Student: What is the target, and where does the binder sit?

Tutor: It is an acyltransferase from Microbacteriaceae. A helical minibinder lies across its loops and short strands, where exposed aromatic rings are flanked by arginines. All structures and outcomes here are computed, not measured.

Student: The target sequence is: MDERVRMHSSDEAPIELADDVNIYRGAELFGPLTIGRGTFLNRDVYVKPGVTFGVRVAVGPFTRFLTEGHEIGVRASRAGKKNSKPIRVEDGAWIGGDVTVLGGVTIGAGSVVASGSLVNRDVPPNAVVAGVPARLVRTIGAEANPVPPEDEQAVPDGRIRRWLSLGR

The starting binder is: HHGDDLDDEAEEIAEMAEGMLDVFEEELSGPRIEKLSDEQLVELMDLYHELGAIAANEDVDEEEAERHFDRFDKLMAQIAEDQNS

Predicted starting complex, target first:
């Protein structure tokens, strides 16, 4: 069994990792891919091309980000032309294990996706979602919102300074 | 031999952190996540990052790791108590 992290990158499809990124064993990553400071990808995470992870994102084991699919083709072959829709996972989001994230989805800042969920549409900031497909469970209140370490703290009111938004 | 003992100790710490990370997945299940407070979710996330770094990182400070293991135990006990109230 291959326990290594496997990275597939090129000049045309780079994998860009910021400081303090931790990627655990068995993960397989395809560029283009950007991973922000302090983000953790647990074991056997699978990331197809075209994903952006913000800062201090956490992803549970066996979670898959599936940016690639096919248009519905003719009767002779229903798996038609390949397409790719980017996925964005914004700062501070926490995605559980065994989650499937489909192409074109934005997972909002500070949101939580329950383990085993299927995410087929955008998740609002600070939302807790669960299920197949994922549905809103609740919204995390402002008083409980995580505050990053002092040197990584975002400014209030959509005023996240660009120095905290590495790779945008 | 001495070097071997240190390598084994670091690997055991990483394996313990990985085991604790796996427990988080049960707490993040749909039914259980509904019962967690916002404060518990935030603490779980912070601890998840610390344990993740321990599991994936070659430079393990044993004393710091044990502190986070203690945090994990306390948090799990608190959650269990709250679920029974």

Each round changes the baseline, the best binder so far. What does Ala56→Thr do?

Tutor: It is predicted to be neutral, so the baseline stays. Alanine only grazes the target, whereas threonine hydrogen-bonds to target Asn22 and rests against Tyr24 and Phe40. Extra contacts need not bring a gain.

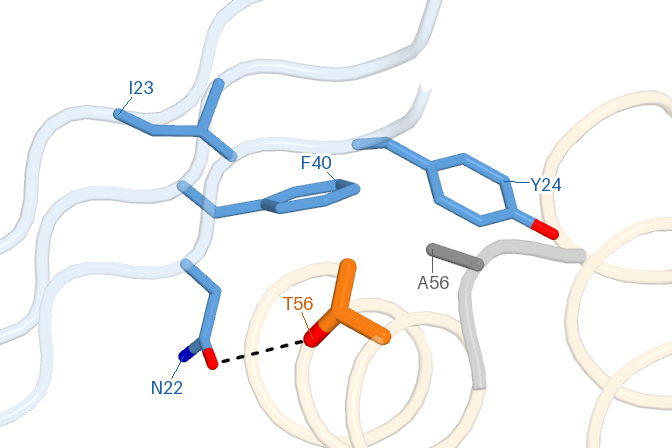
Ala56→Thr near target Asn22, Tyr24 and Phe40, with the old side chain gray, the new one orange and target residues blue. Here and below, any dashes link polar atoms that lie close in one sampled model; some don't hold up in repeat predictions, and the text doesn't count them.

Student: And Asp38→Glu + Asp46→Glu + Ala55→Asn?

Tutor: The modelled interaction gets weaker, and the set is dropped. The longer acids lose the aspartates' salt bridges to target Arg138 and Arg56, while position 55 trades target Tyr24 for Asn22 and the binder shifts. Keeping a charge does not guarantee keeping its geometry.

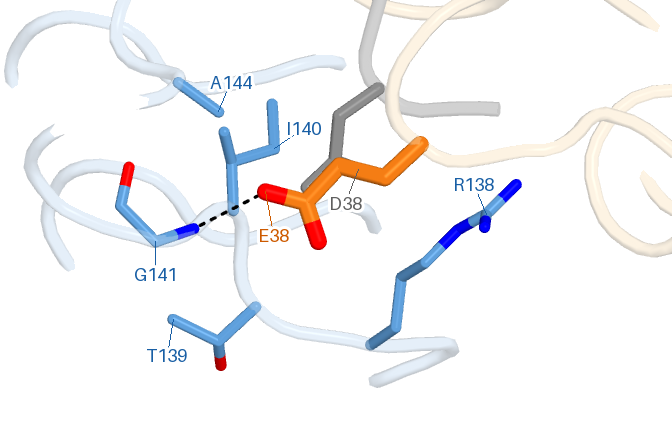
Asp38→Glu beside target Arg138, Ile140 and Gly141.

Student: What about His49→Asn?

Tutor: That is a predicted loss, so histidine stays. It hydrogen-bonds to the backbone of target Gly38 and Arg56 and lies against Arg56, Val57 and Ala58. Asparagine keeps only the Gly38 bond, probably covering too little surface.

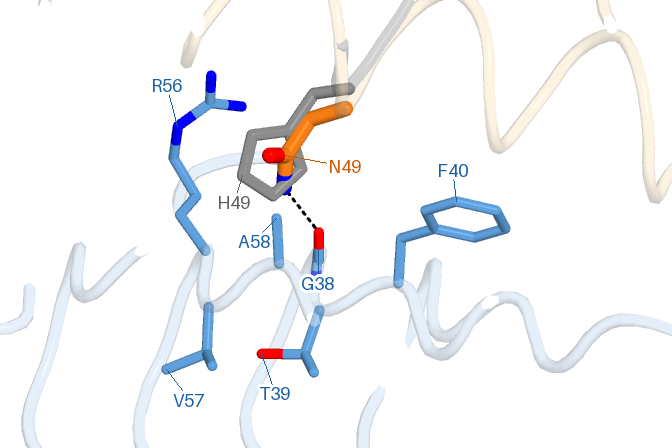
His49→Asn near target Gly38, Arg56 and Ala58.

Student: How does Glu18→Tyr + Leu21→Val + Leu28→Arg fare?

Tutor: It is predicted to be strongly deleterious and is discarded. The original residues supply salt bridges to target Arg25 and Arg43 and nonpolar contact with Phe40 and Trp94. Disturbing all these may be too much, but the variant cannot be placed reliably, so its contacts are unknown.

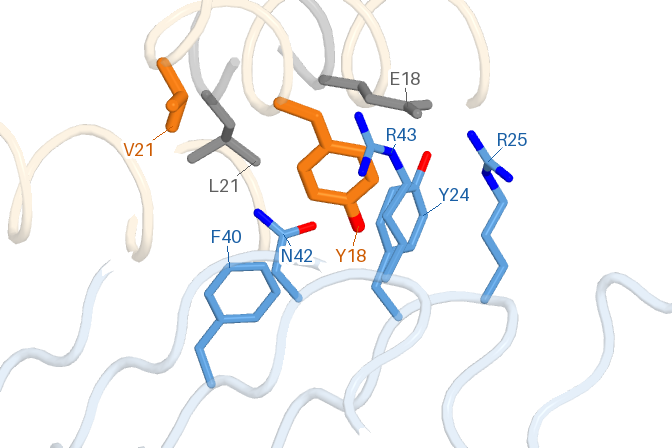
Glu18→Tyr and Leu21→Val, overlaid on the baseline's pose, near target Arg25, Phe40 and Arg43.

Student: And Ile33→Met + Ser37→Arg + Asp38→Gly?

Tutor: This is expected to reduce affinity sharply and is not kept. Methionine swaps target Val128 for Val112, and Arg37, like serine, hardly reaches target Arg138. Glycine gives up the Arg138 salt bridge and the contact with Ile140, a plausible cause, though not an isolated one.

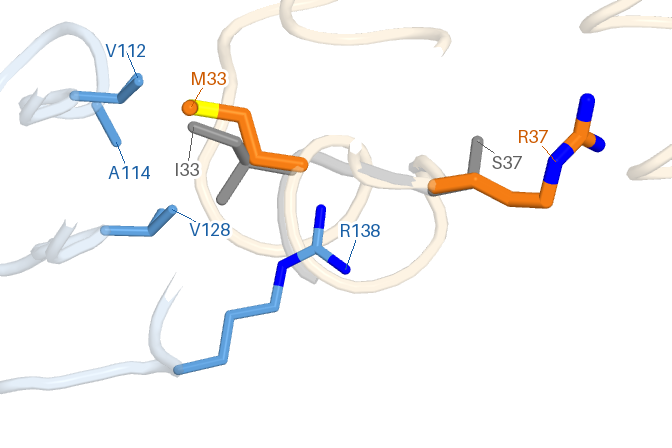
Ile33→Met and Ser37→Arg near target Val112, Val128 and Arg138.

Student: What does Met45→His do?

Tutor: It is predicted to be beneficial and becomes the baseline. Both side chains sit against target Gly92 and Trp94, and binder Val42 actually loses contact with target Ala144. A flat ring may suit the tryptophan, but the contacts do not explain the gain.

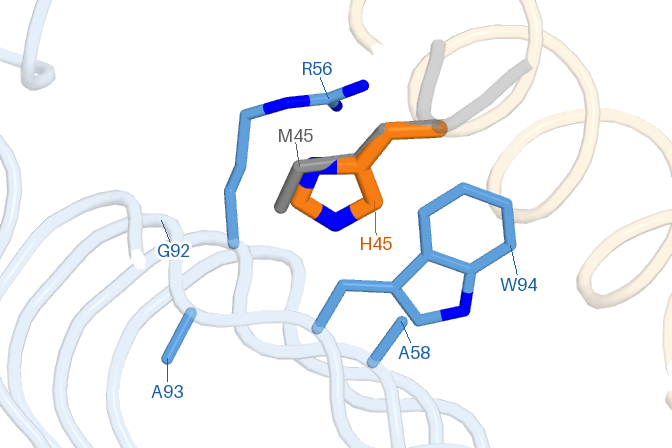
Met45→His beside target Gly92 and Trp94.

Student: What about Leu21→Pro + Leu36→Phe + Gly52→Arg?

Tutor: A large predicted loss leaves the baseline unchanged, and no trustworthy binding arrangement emerges. Proline could disrupt the first helix, while arginine could crowd target Phe40, which Leu21 touches and Gly52 skims. Leu36 bonds to target Arg138 through its backbone, so phenylalanine's effect is harder to guess.

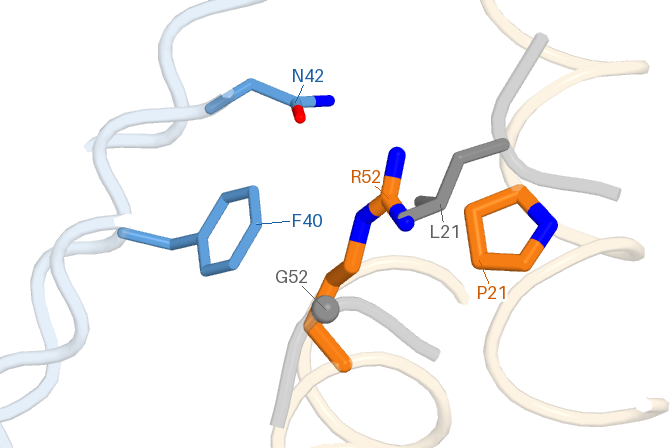
Gly52→Arg and Leu21→Pro near target Phe40 and Asn42.

Student: And Glu25→Ile + Ala53→Gly + Ala56→Pro?

Tutor: The modelled interaction gets much weaker, so none carries forward. Isoleucine still touches target Pro61 but cannot make glutamate's side-chain hydrogen bonds to Ser115 and the Gly97 backbone. Pro56 adds contact with target Trp163, yet proline and glycine may both unsettle the third helix.

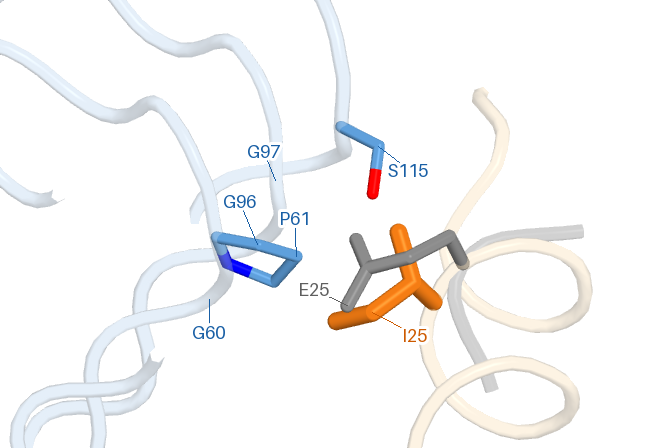
Glu25→Ile near target Pro61, Gly97 and Ser115.

Student: How does Leu21→Asp fare?

Tutor: It is predicted to be severely deleterious, and leucine stays. Aspartate abandons target Phe40 and only brushes Asn42; the binder moves, and its Glu18 loses target Tyr24. This single change suggests that the Phe40 ring needs a nonpolar partner here.

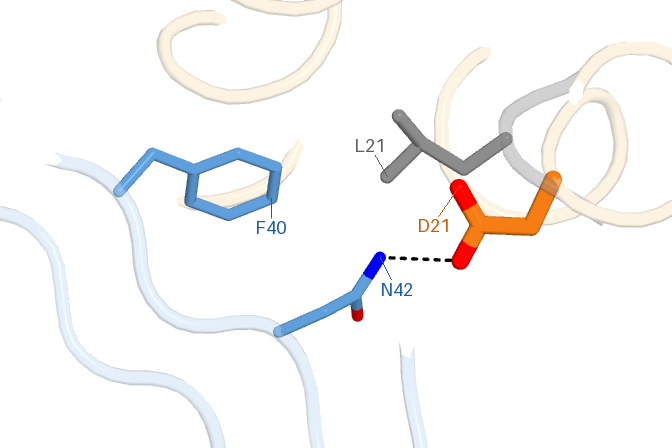
Leu21→Asp near target Phe40 and Asn42.

Student: What about Glu34→Lys?

Tutor: Predicted affinity is about the same, so the baseline holds. Glutamate leans on target Val137, while lysine only skims Val137 and Arg138. Charge seems to matter little here.

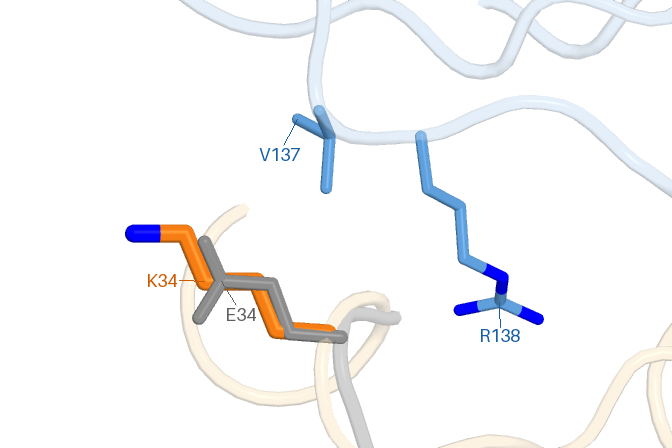
Glu34→Lys beside target Val137 and Arg138.

Student: And Glu27→Leu + Glu34→Lys + His49→Leu?

Tutor: Together they are expected to enhance affinity, and all three join the baseline. Position 27 has no lasting target contact either way, and Lys34 rests on target Val137 as glutamate does. Leu49 gives up histidine's hydrogen bonds but still lies against target Arg56 and Ala58, while binder His45 gains a bond to the Arg56 backbone.

Since asparagine loses that packing and leucine largely keeps it, covering this surface may matter more than polarity. Still, neither leucine is tested alone, so neither can claim the gain.

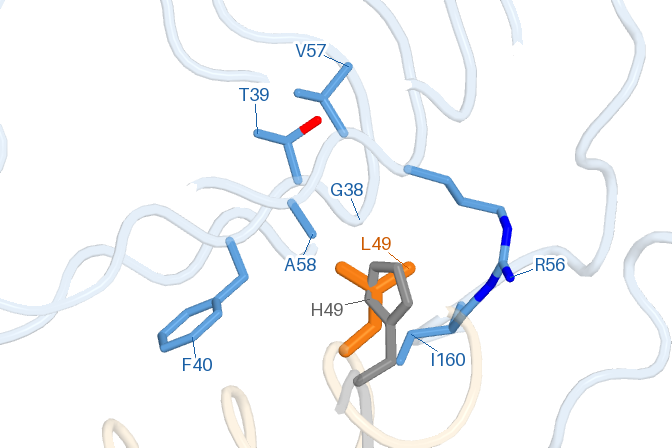
His49→Leu near target Gly38, Arg56 and Ala58.

Student: What does Lys74→Arg do?

Tutor: It is predicted to be neutral and is not adopted. This fourth-helix position keeps its positive charge, and neither side chain engages the target consistently.

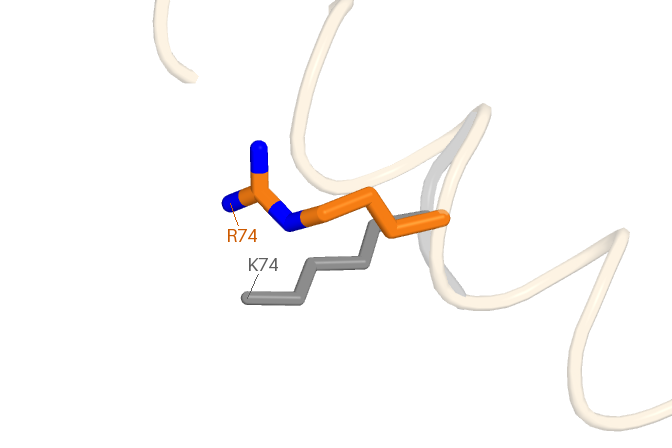
Lys74→Arg, with no target residue close enough to show.

Student: How about Glu25→Asp + Leu36→Ala + Glu50→Tyr?

Tutor: That is expected to reduce affinity and is set aside. Ala36 keeps the backbone bond to target Arg138, and position 50 remains unengaged. Asp25 retains a backbone bond to target Ser115 but loses the side-chain contacts with Pro61, Gly97 and Ser115. Its shorter reach is the likeliest cause.

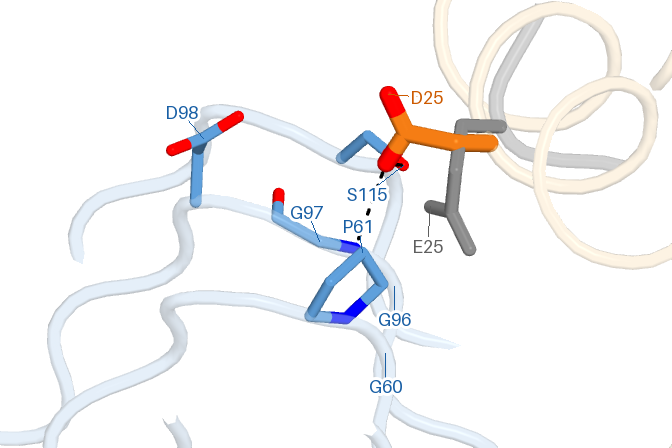
Glu25→Asp near target Pro61, Gly97 and Ser115.

Student: And Asp46→Ile + Glu50→Leu + Gly52→Asn?

Tutor: The predicted loss is large, so the baseline stands. Isoleucine forfeits the salt bridge to target Arg56, and Leu50 only grazes target Ala154 and Val155. Asn52 presses on target Phe40 as the binder shifts, and binder Leu21 loses that ring while Glu18 loses its salt bridge to target Arg43. Crowding at 52 may be partly responsible.

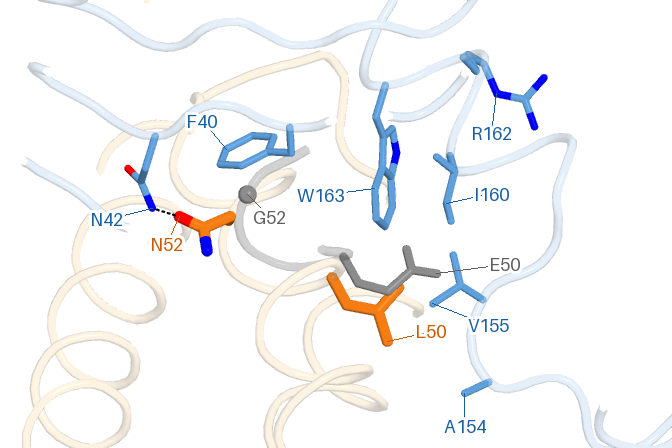
Gly52→Asn and Glu50→Leu near target Phe40, Ala154 and Val155.

Student: What about Glu58→Gln?

Tutor: The modelled interaction is essentially unchanged, as is the baseline. Neither side chain holds onto the target from this loop, although neighbouring binder Asn57 loses its hydrogen bond to target Asn22.

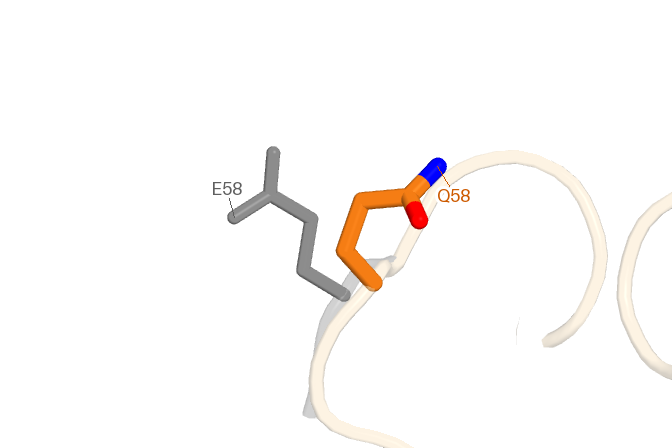
Glu58→Gln, with no target residue close enough to show.

Student: And Ser37→Thr?

Tutor: It is predicted to be neutral and is left out. Both residues only brush target Arg138, so the extra methyl group apparently has little to do.

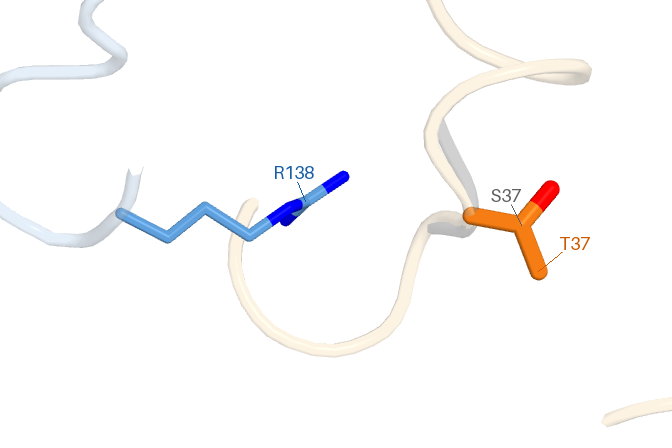
Ser37→Thr beside target Arg138.

Student: Which design is best overall?

Tutor: The one carrying Glu27→Leu + Glu34→Lys + Met45→His + His49→Leu. It shows a large predicted gain over the start, with a confidently modelled interface.

Its sequence is: HHGDDLDDEAEEIAEMAEGMLDVFEELLSGPRIKKLSDEQLVELHDLYLELGAIAANEDVDEEEAERHFDRFDKLMAQIAEDQNS

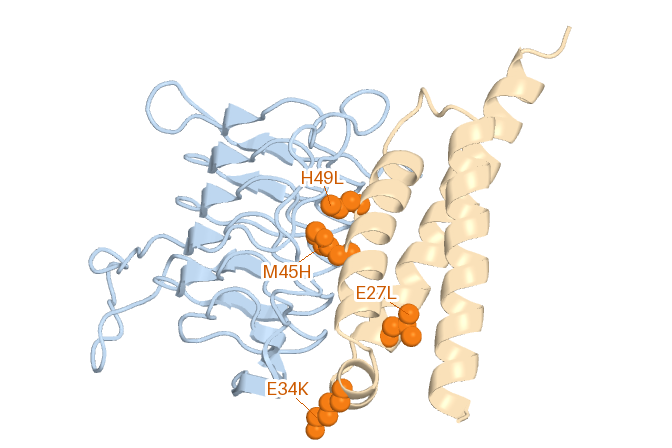
The final complex, with the target pale blue, the binder pale orange and side chains differing from the start as orange spheres.

Student: So what does this target want from a binder?

Tutor: The predictions favor covering its aromatic rings. Target Phe40 takes binder Leu21 and Tyr48, while Trp94 takes Phe24, Leu28, Leu44, Tyr48 and His45, which is preferred to methionine. Binder position 49 appears to need enough bulk to cover target Arg56 and Ala58, as leucine or histidine provides.

Around that core, they favor acids of the right length: binder Glu18 for target Arg25 and Arg43, Glu25 for Gly97 and Ser115, Asp38 for Arg138, and Asp46 for Arg56. That evidence comes from combined changes, so each acid's share is uncertain.

They disfavor aspartate at binder position 21 and asparagine at 49 and, more tentatively, helical prolines and larger side chains in place of Gly52.